Side-chain requirements of a minibinder against a DinB family protein

A surface that mixes exposed hydrocarbon with charged groups poses a double problem: a binder must cover the nonpolar patches without stripping water from polar atoms to which it offers no partner. The site considered here, on a DinB family protein from Gammaproteobacteria, is of this kind, with leucine, alanine and proline lying among histidine, aspartate and lysine on a largely helical face. All structures and outcomes described below come from computational prediction and evaluation of the interface, and none is measured.

The target sequence is: MGRQQQYALMGRYNRDMNQRLFAAASKLDEGRLHRNMGAFFQSILGTLNHLYVADVMWLKRFAVGAFAGQSHLDGVALLAKPSALNEIIYSDLDTFLPARKHLDVTICHWTEALQEADLDRPFAYKNSKEADFCKPFGLVLQHFFNHQTHHRGQLTTLLSQQGVDVGVTDLLLWIDELEPVVAPLS

The starting minibinder, of 64 residues, is: MTRLEEVLAYIAYLENTVRNAKARGLEPTESQIRLFLLGAADEMKEVGISLEQVLQDIVRKYLR

Backbone model:
Amino acid sequence: MGRQQQYALMGRYNRDMNQRLFAAASKLDEGRLHRNMGAFFQSILGTLNHLYVADVMWLKRFAVGAFAGQSHLDGVALLAKPSALNEIIYSDLDTFLPARKHLDVTICHWTEALQEADLDRPFAYKNSKEADFCKPFGLVLQHFFNHQTHHRGQLTTLLSQQGVDVGVTDLLLWIDELEPVVAPLS
Amino acid sequence: MTRLEEVLAYIAYLENTVRNAKARGLEPTESQIRLFLLGAADEMKEVGISLEQVLQDIVRKYLR
Repeated sequence: MGRQQQYALMGRYNRDMNQRLFAAASKLDEGRLHRNMGAFFQSILGTLNHLYVADVMWLKRFAVGAFAGQSHLDGVALLAKPSALNEIIYSDLDTFLPARKHLDVTICHWTEALQEADLDRPFAYKNSKEADFCKPFGLVLQHFFNHQTHHRGQLTTLLSQQGVDVGVTDLLLWIDELEPVVAPLS
Repeated sequence: MTRLEEVLAYIAYLENTVRNAKARGLEPTESQIRLFLLGAADEMKEVGISLEQVLQDIVRKYLR
């Protein structure tokens, strides 16, 4: 299995976990969603917004690249650029969920269209302070998905502290079984 | 929220995205609109709502 297929797996896992987290968060009233629980982005809603903000910022950077499947990111240019890492773009989960789904479907289609050779190519970008960076594209993708998993880990803890169970989060459950391999005679 | 309501909310999100982009001075291309339409089709398939159901709802809005 190539790295491209591993990132396509991460795209599907990311989509499914985001949907599960939104379903869990929808069980809480507005006061509990906004409550400052001492998390890095303070609240459940703040952490959900940060996942969205970070994804929009990264997808806009990726959309400038010249890689296979790039056209799947063409619509990202129509999204507003976030003004800060802690911006609250959506305060209502019913209006937020379609926006999260849009990013997740976009990520799935984009990662499914990536090619292995592109993952070793240089990826140049500017951060929010206009500093220039150039890193292997595949490792930046690893960061992209690692960042999502990191903050979803914070969310599952916050939700558990509010009495809401997200269920099983093991990536292992998204990995398909292989056909049995015929082993050599021992 | 019903499955039809979820699809309609997603379509409304896509429309708002286009409207907000135009308000910022952007002009969406045909290919960008096509991507959004394909995204709407994917959402309909995911939640099990037919294109006919969506179109019937749209027609009813104009017939009042």

Initially, the binder's first helix lays Tyr10 and Tyr13 against the target stretch from Pro98 to His102. The end of that helix and the following loop gather around target Leu78, while the second helix runs past target His72, Asp74 and Gly75 toward Lys101. Each candidate carries mutations in the binder and is compared with its parent, the best sequence so far, called the working design.

The predicted verdict on Q32R is that binding holds steady. Gln32, in the binder's second helix, hydrogen bonds to the backbone of target Asp74 and rests against Asp74 and Leu78. Arginine gives up the bond but keeps the packing and extends it to Ala77, which may offset this loss and others along the helix. Gln32 is retained.

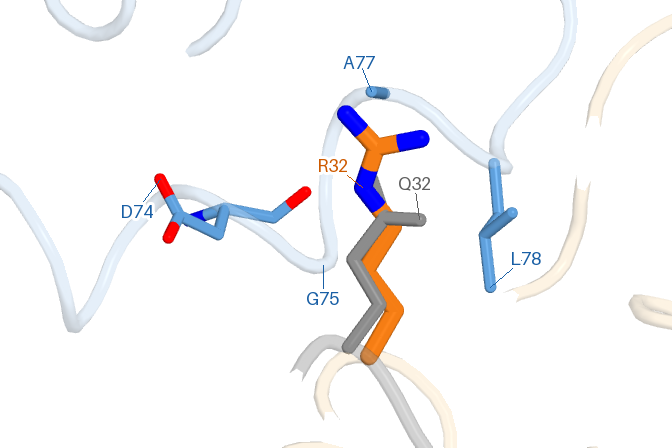
Q32R beside target Asp74, Gly75, Ala77 and Leu78, with the old side chain in gray, the new one in orange and target residues in blue. The close-ups each come from a single predicted structure, whose polar contacts are dashed; the description keeps to bonds found in a majority of the models.

The L26M+P28L mutant should bind about as well as the working design. Both binder loop positions still touch target Leu78, and methionine also reaches Ala77. Several polar contacts rearrange elsewhere, but exchanging one nonpolar cover for another appears to make little net difference, and neither mutation is kept.

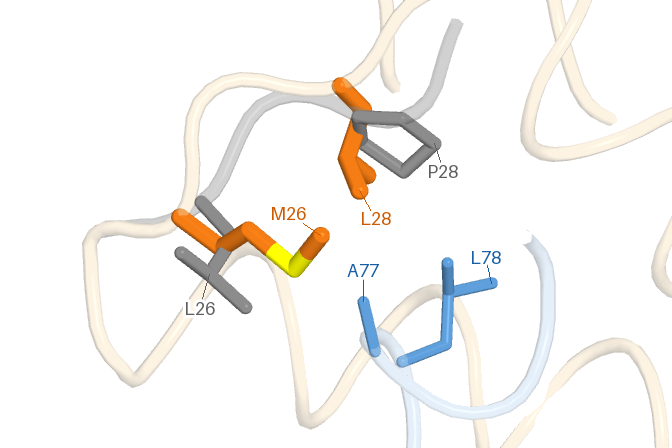
L26M+P28L with target Ala77 and Leu78.

Following R24L, the binder is predicted to bind far more weakly. Arg24, at the end of its first helix, donates a hydrogen bond to the backbone of target Leu78 and lies against Ala80, whereas leucine finds no lasting contact. A shorter, purely hydrocarbon side chain probably suits this exposed stretch of backbone poorly, and the arginine stays.

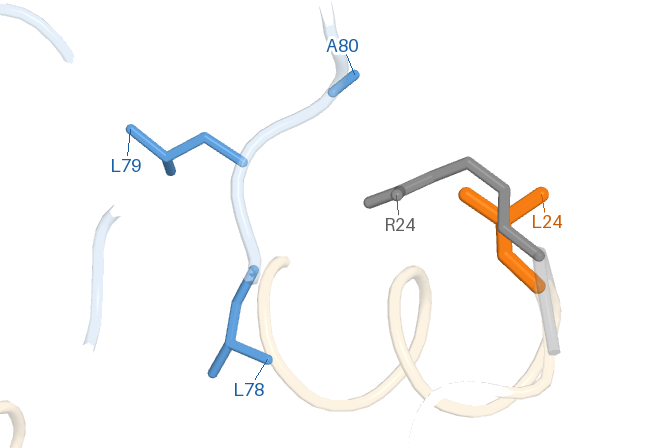
R24L with target Leu78, Leu79 and Ala80.

For variant F36K, the computed affinity is far lower than that of the working design. Binder Phe36 sits centrally on the second helix, touching target Gly75, Leu78 and His102. The lysine variant cannot be placed reliably on the target, so its contacts are unknown, although the cost of burying a charge is a plausible cause. It is set aside.

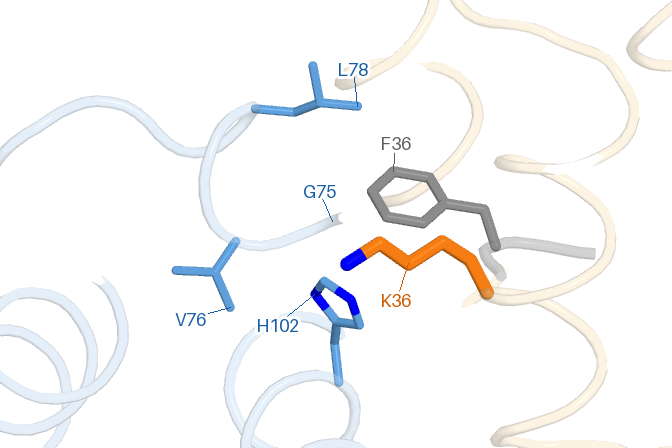
F36K, overlaid on the earlier design's pose, with target Gly75, Val76, Leu78 and His102.

It seems from the prediction that Y13V+E43Y is unfavorable to binding. Valine preserves the contacts of binder Tyr13 with target Pro98 and Ala99, but neither touches nor hydrogen bonds to His102. Tyrosine at binder position 43 forfeits the salt bridge to target Lys101, which also loses binder Glu6 and pairs with Glu46 instead. Either mutation could be responsible, and both are dropped.

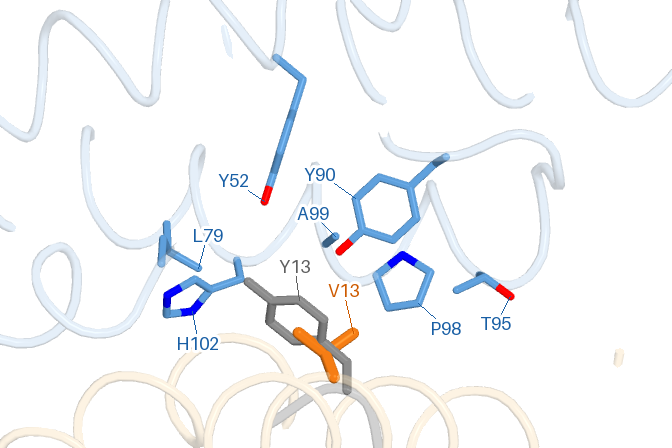
Y13V with target residues including Pro98, Ala99 and His102.

The binder with Y10D+L14V is expected to outbind the working design. On its first helix, Tyr10 lies across target Pro98, Lys101 and His102; aspartate instead forms a salt bridge with Lys101, taking over from binder Glu6. Valine at position 14 only grazes the target His102 that leucine contacts. Elsewhere, binder Gln32 gains target Gly75 and binder Phe36 gains Leu79, while Tyr13 loses its hydrogen bond and Thr17 its contact with Leu78. A well-placed charge pair and reduced crowding may both contribute, but their effects are not separated. This candidate becomes the working design.

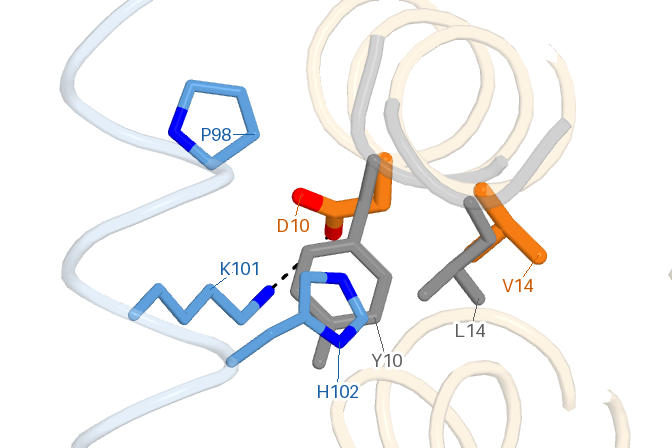
Y10D+L14V with target Pro98, Lys101 and His102.

For L35R+G39Y, the modelled verdict is that binding worsens greatly. On the binder's second helix, Leu35 covers target His72 and Asp74, whereas arginine shifts toward Ser71 and hydrogen bonds to it. Tyrosine replaces the scarcely engaged Gly39 and meets target His102, Val105, Thr106 and His109. Despite these additions, binder Gln32 loses its bond to Asp74 and its contact with Gly75, suggesting that the extra bulk unseats the helix. The pair is not carried forward.

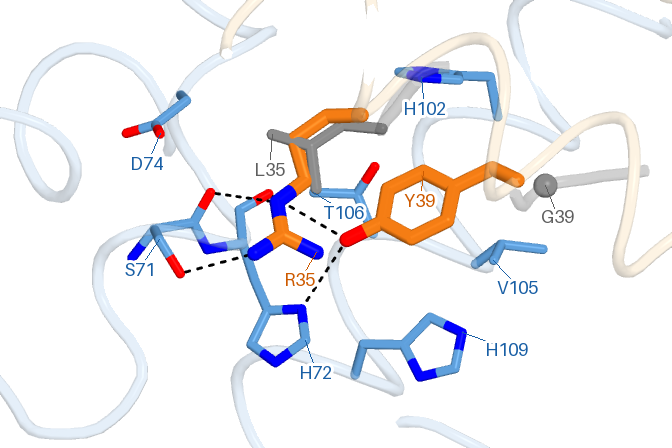
L35R+G39Y with target Ser71, His72, Asp74, His102, Val105, Thr106 and His109.

The Y13W mutant is predicted to bind much as the working design does. Tryptophan maintains the tyrosine's packing against target Pro98, Ala99 and His102, adds Leu79 and hydrogen bonds to Tyr90. There is evidently room for a larger aromatic ring, but the added contacts bring no clear benefit, and binder Tyr13 remains.

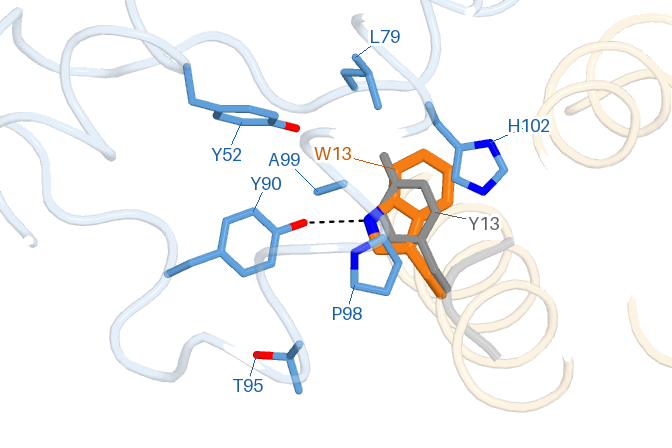
Y13W with target residues including Leu79, Tyr90, Pro98, Ala99 and His102.

Following V14S+L35A, computed binding is much weaker. Serine loses the marginal contact of binder Val14 with target His102, and alanine no longer covers His72 and Asp74. Binder Gln32 again loses its backbone hydrogen bond. Removing nonpolar bulk from both helices may loosen the interface or the binder's own fold, though neither mutation can be blamed alone. Both are discarded.

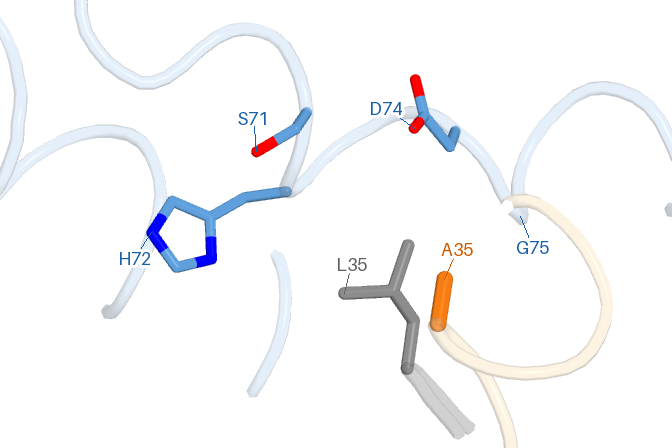
L35A with target Ser71, His72, Asp74 and Gly75.

Variant Q32Y has a far lower predicted affinity than the working design. Tyrosine lies against target Asp74 and Leu78, but lacks the glutamine's bond to the Asp74 backbone and its contact with Gly75. Since arginine loses the same bond harmlessly in the starting design, the likelier difficulty is fitting a rigid ring where a flexible chain can adapt. Binder Gln32 is kept.

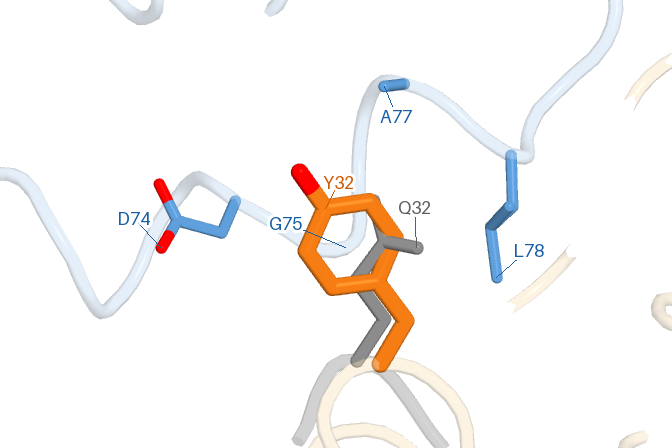
Q32Y with target Asp74, Gly75, Ala77 and Leu78.

L26E, placed in the working design, seems inconsequential for modelled binding. Leucine in the binder loop rests on target Leu78, while glutamate merely brushes Ala77 and Leu78. Binder Thr17 regains contact with Leu78, perhaps compensating, and the carboxylate can presumably stay in water. The working design is unchanged.

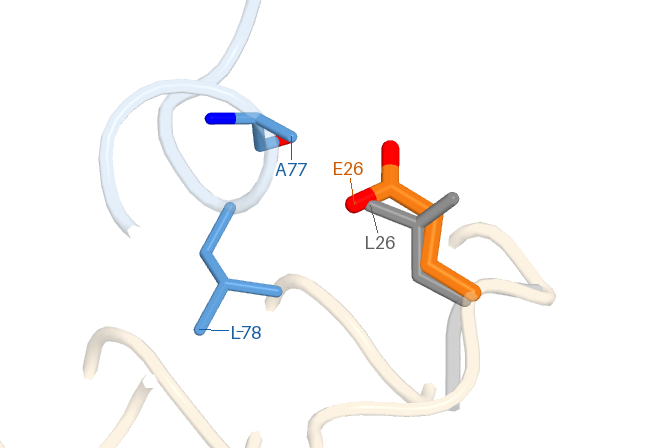
L26E with target Ala77 and Leu78.

The binder with P28Y+A40T is predicted to fall far short of the working design. Its loop residue Pro28 normally meets target Leu78, and Ala40 on the second helix lies just within reach of Lys101 and His102. No dependable bound arrangement emerges for the variant, so contacts cannot explain the result. An altered loop shape or crowding by threonine is conceivable, and neither mutation is adopted.

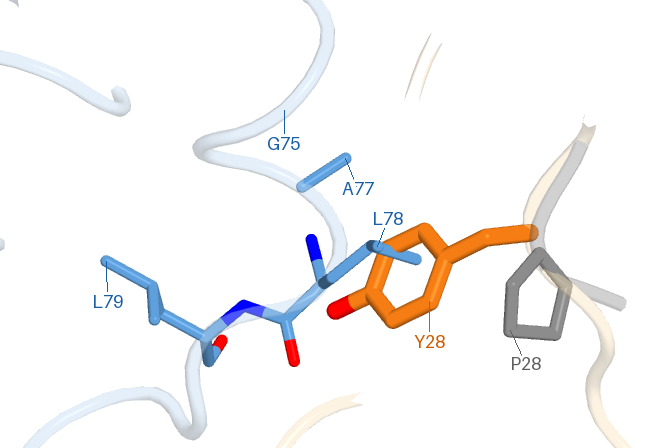
P28Y, overlaid on the earlier design's pose, with target Gly75, Ala77, Leu78 and Leu79.

The computed verdict on R24K is that binding is essentially unchanged. Lysine lacks the arginine's hydrogen bond to the target Leu78 backbone and only skims Ala80. Set beside R24L, this suggests that a long, positively charged side chain matters more here than that particular bond. Binder Arg24 stays in place.

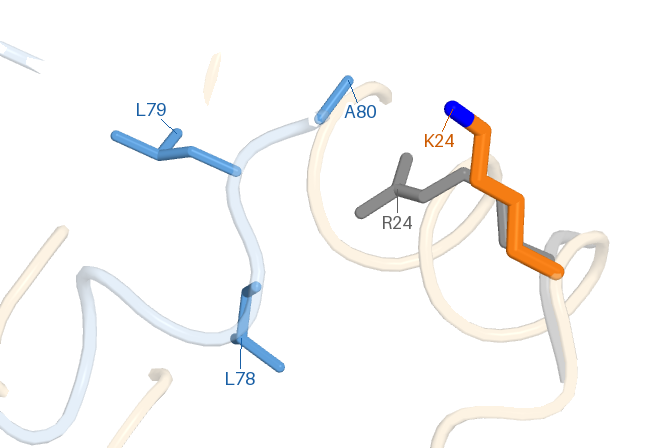
R24K with target Leu78, Leu79 and Ala80.

The Y13L+G39D mutant is expected to bind far less avidly than the working design. It removes the binder ring that covers target Pro98, Ala99 and His102, and introduces a carboxylate where Gly39 approaches target Lys101, His102 and Val105. Its position on the target is uncertain, leaving lost aromatic packing and a poorly solvated charge as conjectures. The candidate is set aside.

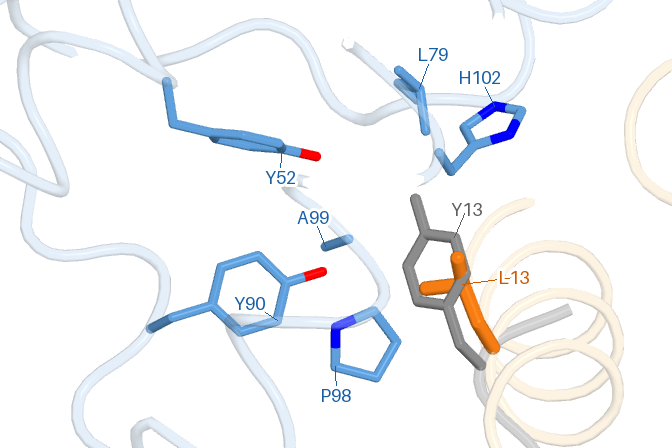
Y13L with target Tyr52, Leu79, Tyr90, Pro98, Ala99 and His102.

Following F36I, the binder is predicted to bind more strongly. In the working design, Phe36 contacts target Gly75, Leu78 and Leu79 and makes a backbone hydrogen bond to His102; isoleucine simply packs against His102. Binder Tyr13 recovers its hydrogen bond to that histidine, while Asp10 loses its packing on target Lys101 but keeps the salt bridge. A smaller side chain that remains hydrophobic, unlike lysine, may let the helices settle better around His102. F36I joins the working design.

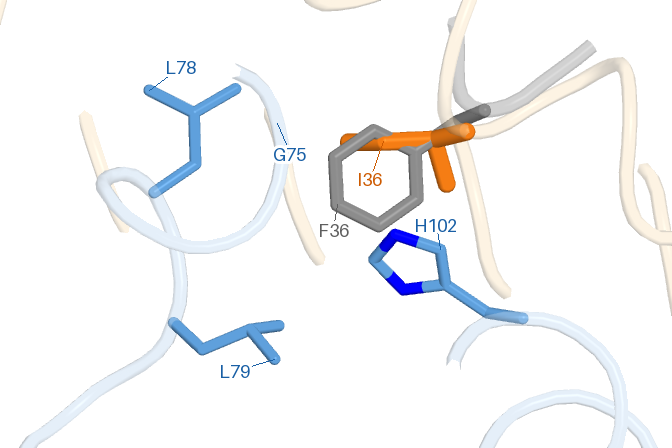
F36I with target Gly75, Leu78, Leu79 and His102.

For variant Y13R+L35F, modelled affinity is far lower. Binder Tyr13 ordinarily engages target Pro98, Ala99 and His102, and Leu35 engages His72 and Asp74, but the replacements yield no trustworthy complex to compare. Arginine may substitute poorly for the ring, or phenylalanine may be too bulky for its position. Neither is retained.

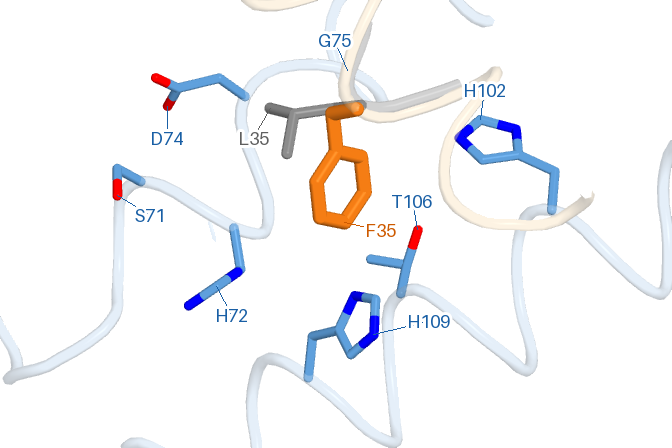
L35F, overlaid on the earlier design's pose, with target residues including Ser71, His72, Asp74 and Gly75.

It appears that R24I+L26K is strongly unfavorable to predicted binding. Isoleucine abandons the contacts of binder Arg24 with target Leu78 and Ala80. Lysine in the binder loop still touches Leu78 and hydrogen bonds to the Ala77 backbone, but brings its charge near target Lys60. The loss at position 24 echoes R24L, although repulsion may contribute as well, and the pair is rejected.

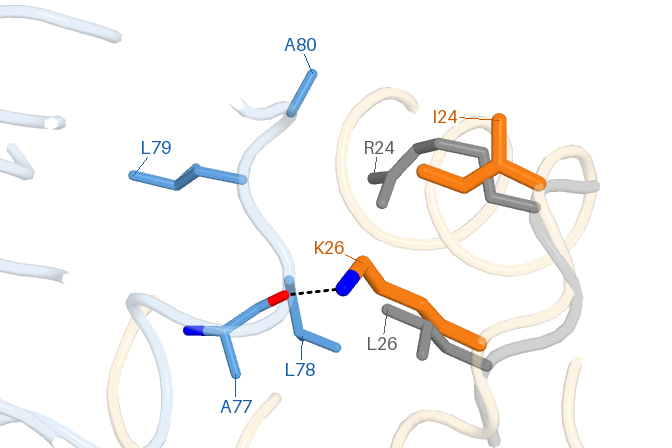
R24I+L26K with target Ala77, Leu78, Leu79 and Ala80.

The binder with Y13A is computed to underperform the working design by a wide margin. Alanine reaches only target Pro98, giving up Ala99 and both the packing and the hydrogen bond at His102; binder Leu26 also slips off target Leu78. This single mutation isolates the importance of the Tyr13 side chain, which is kept. Given the tolerance of tryptophan, broad aromatic coverage is probably its main contribution.

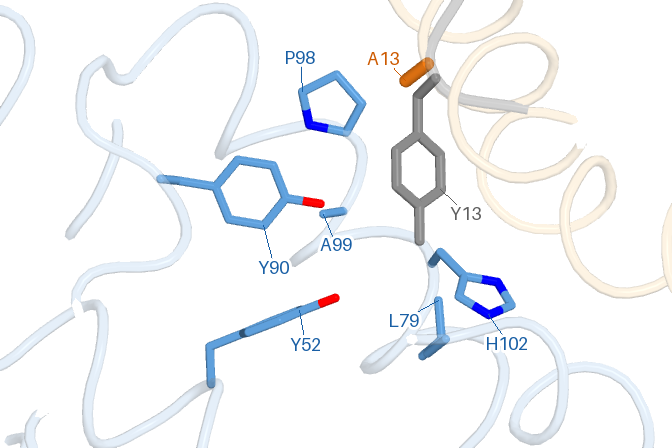
Y13A with target Tyr52, Leu79, Tyr90, Pro98, Ala99 and His102.

The best design overall carries Y10D+L14V+F36I, and its predicted binding is far better than that of the start.

Its sequence is: MTRLEEVLADIAYVENTVRNAKARGLEPTESQIRLILLGAADEMKEVGISLEQVLQDIVRKYLR

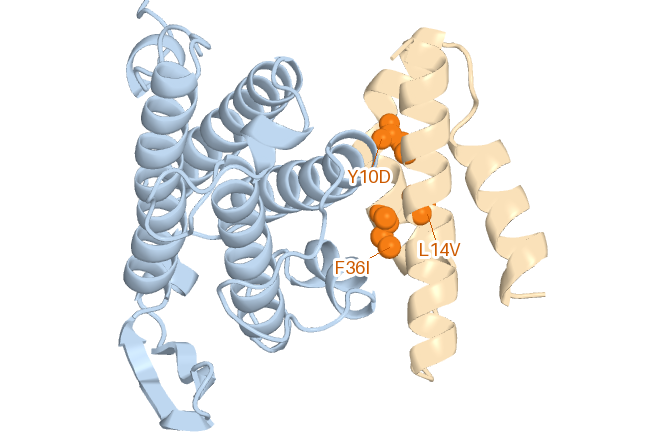
The whole final complex, with the target in pale blue, the binder in pale orange and the side chains changed by Y10D+L14V+F36I as orange spheres.

Taken together, the predictions favor a binder that fits closely around target His102, offers negative charge to Lys101 and covers Leu78. At His102, this means a large aromatic residue at binder position 13 and a compact hydrophobic one at position 36, where isoleucine is preferred to phenylalanine. Target Lys101 is met by binder Asp10 and Glu43, with the caveat that Asp10 is favored only as tested, together with Val14. Around target Leu78 and Asp74, the preferred binder has arginine or lysine at position 24, a flexible polar chain at 32, and its original Pro28 and Leu35, while position 26 is more permissive.

The predictions disfavor alanine at binder position 13, a branched hydrocarbon at 24, tyrosine at 32 and lysine at 36. They also counsel against resizing Leu35 or enlarging Gly39 and Ala40, though that evidence comes only from paired mutations. Added contacts alone are a poor guide on this surface, where the predicted advantage lies with side chains whose size and polarity suit the space available.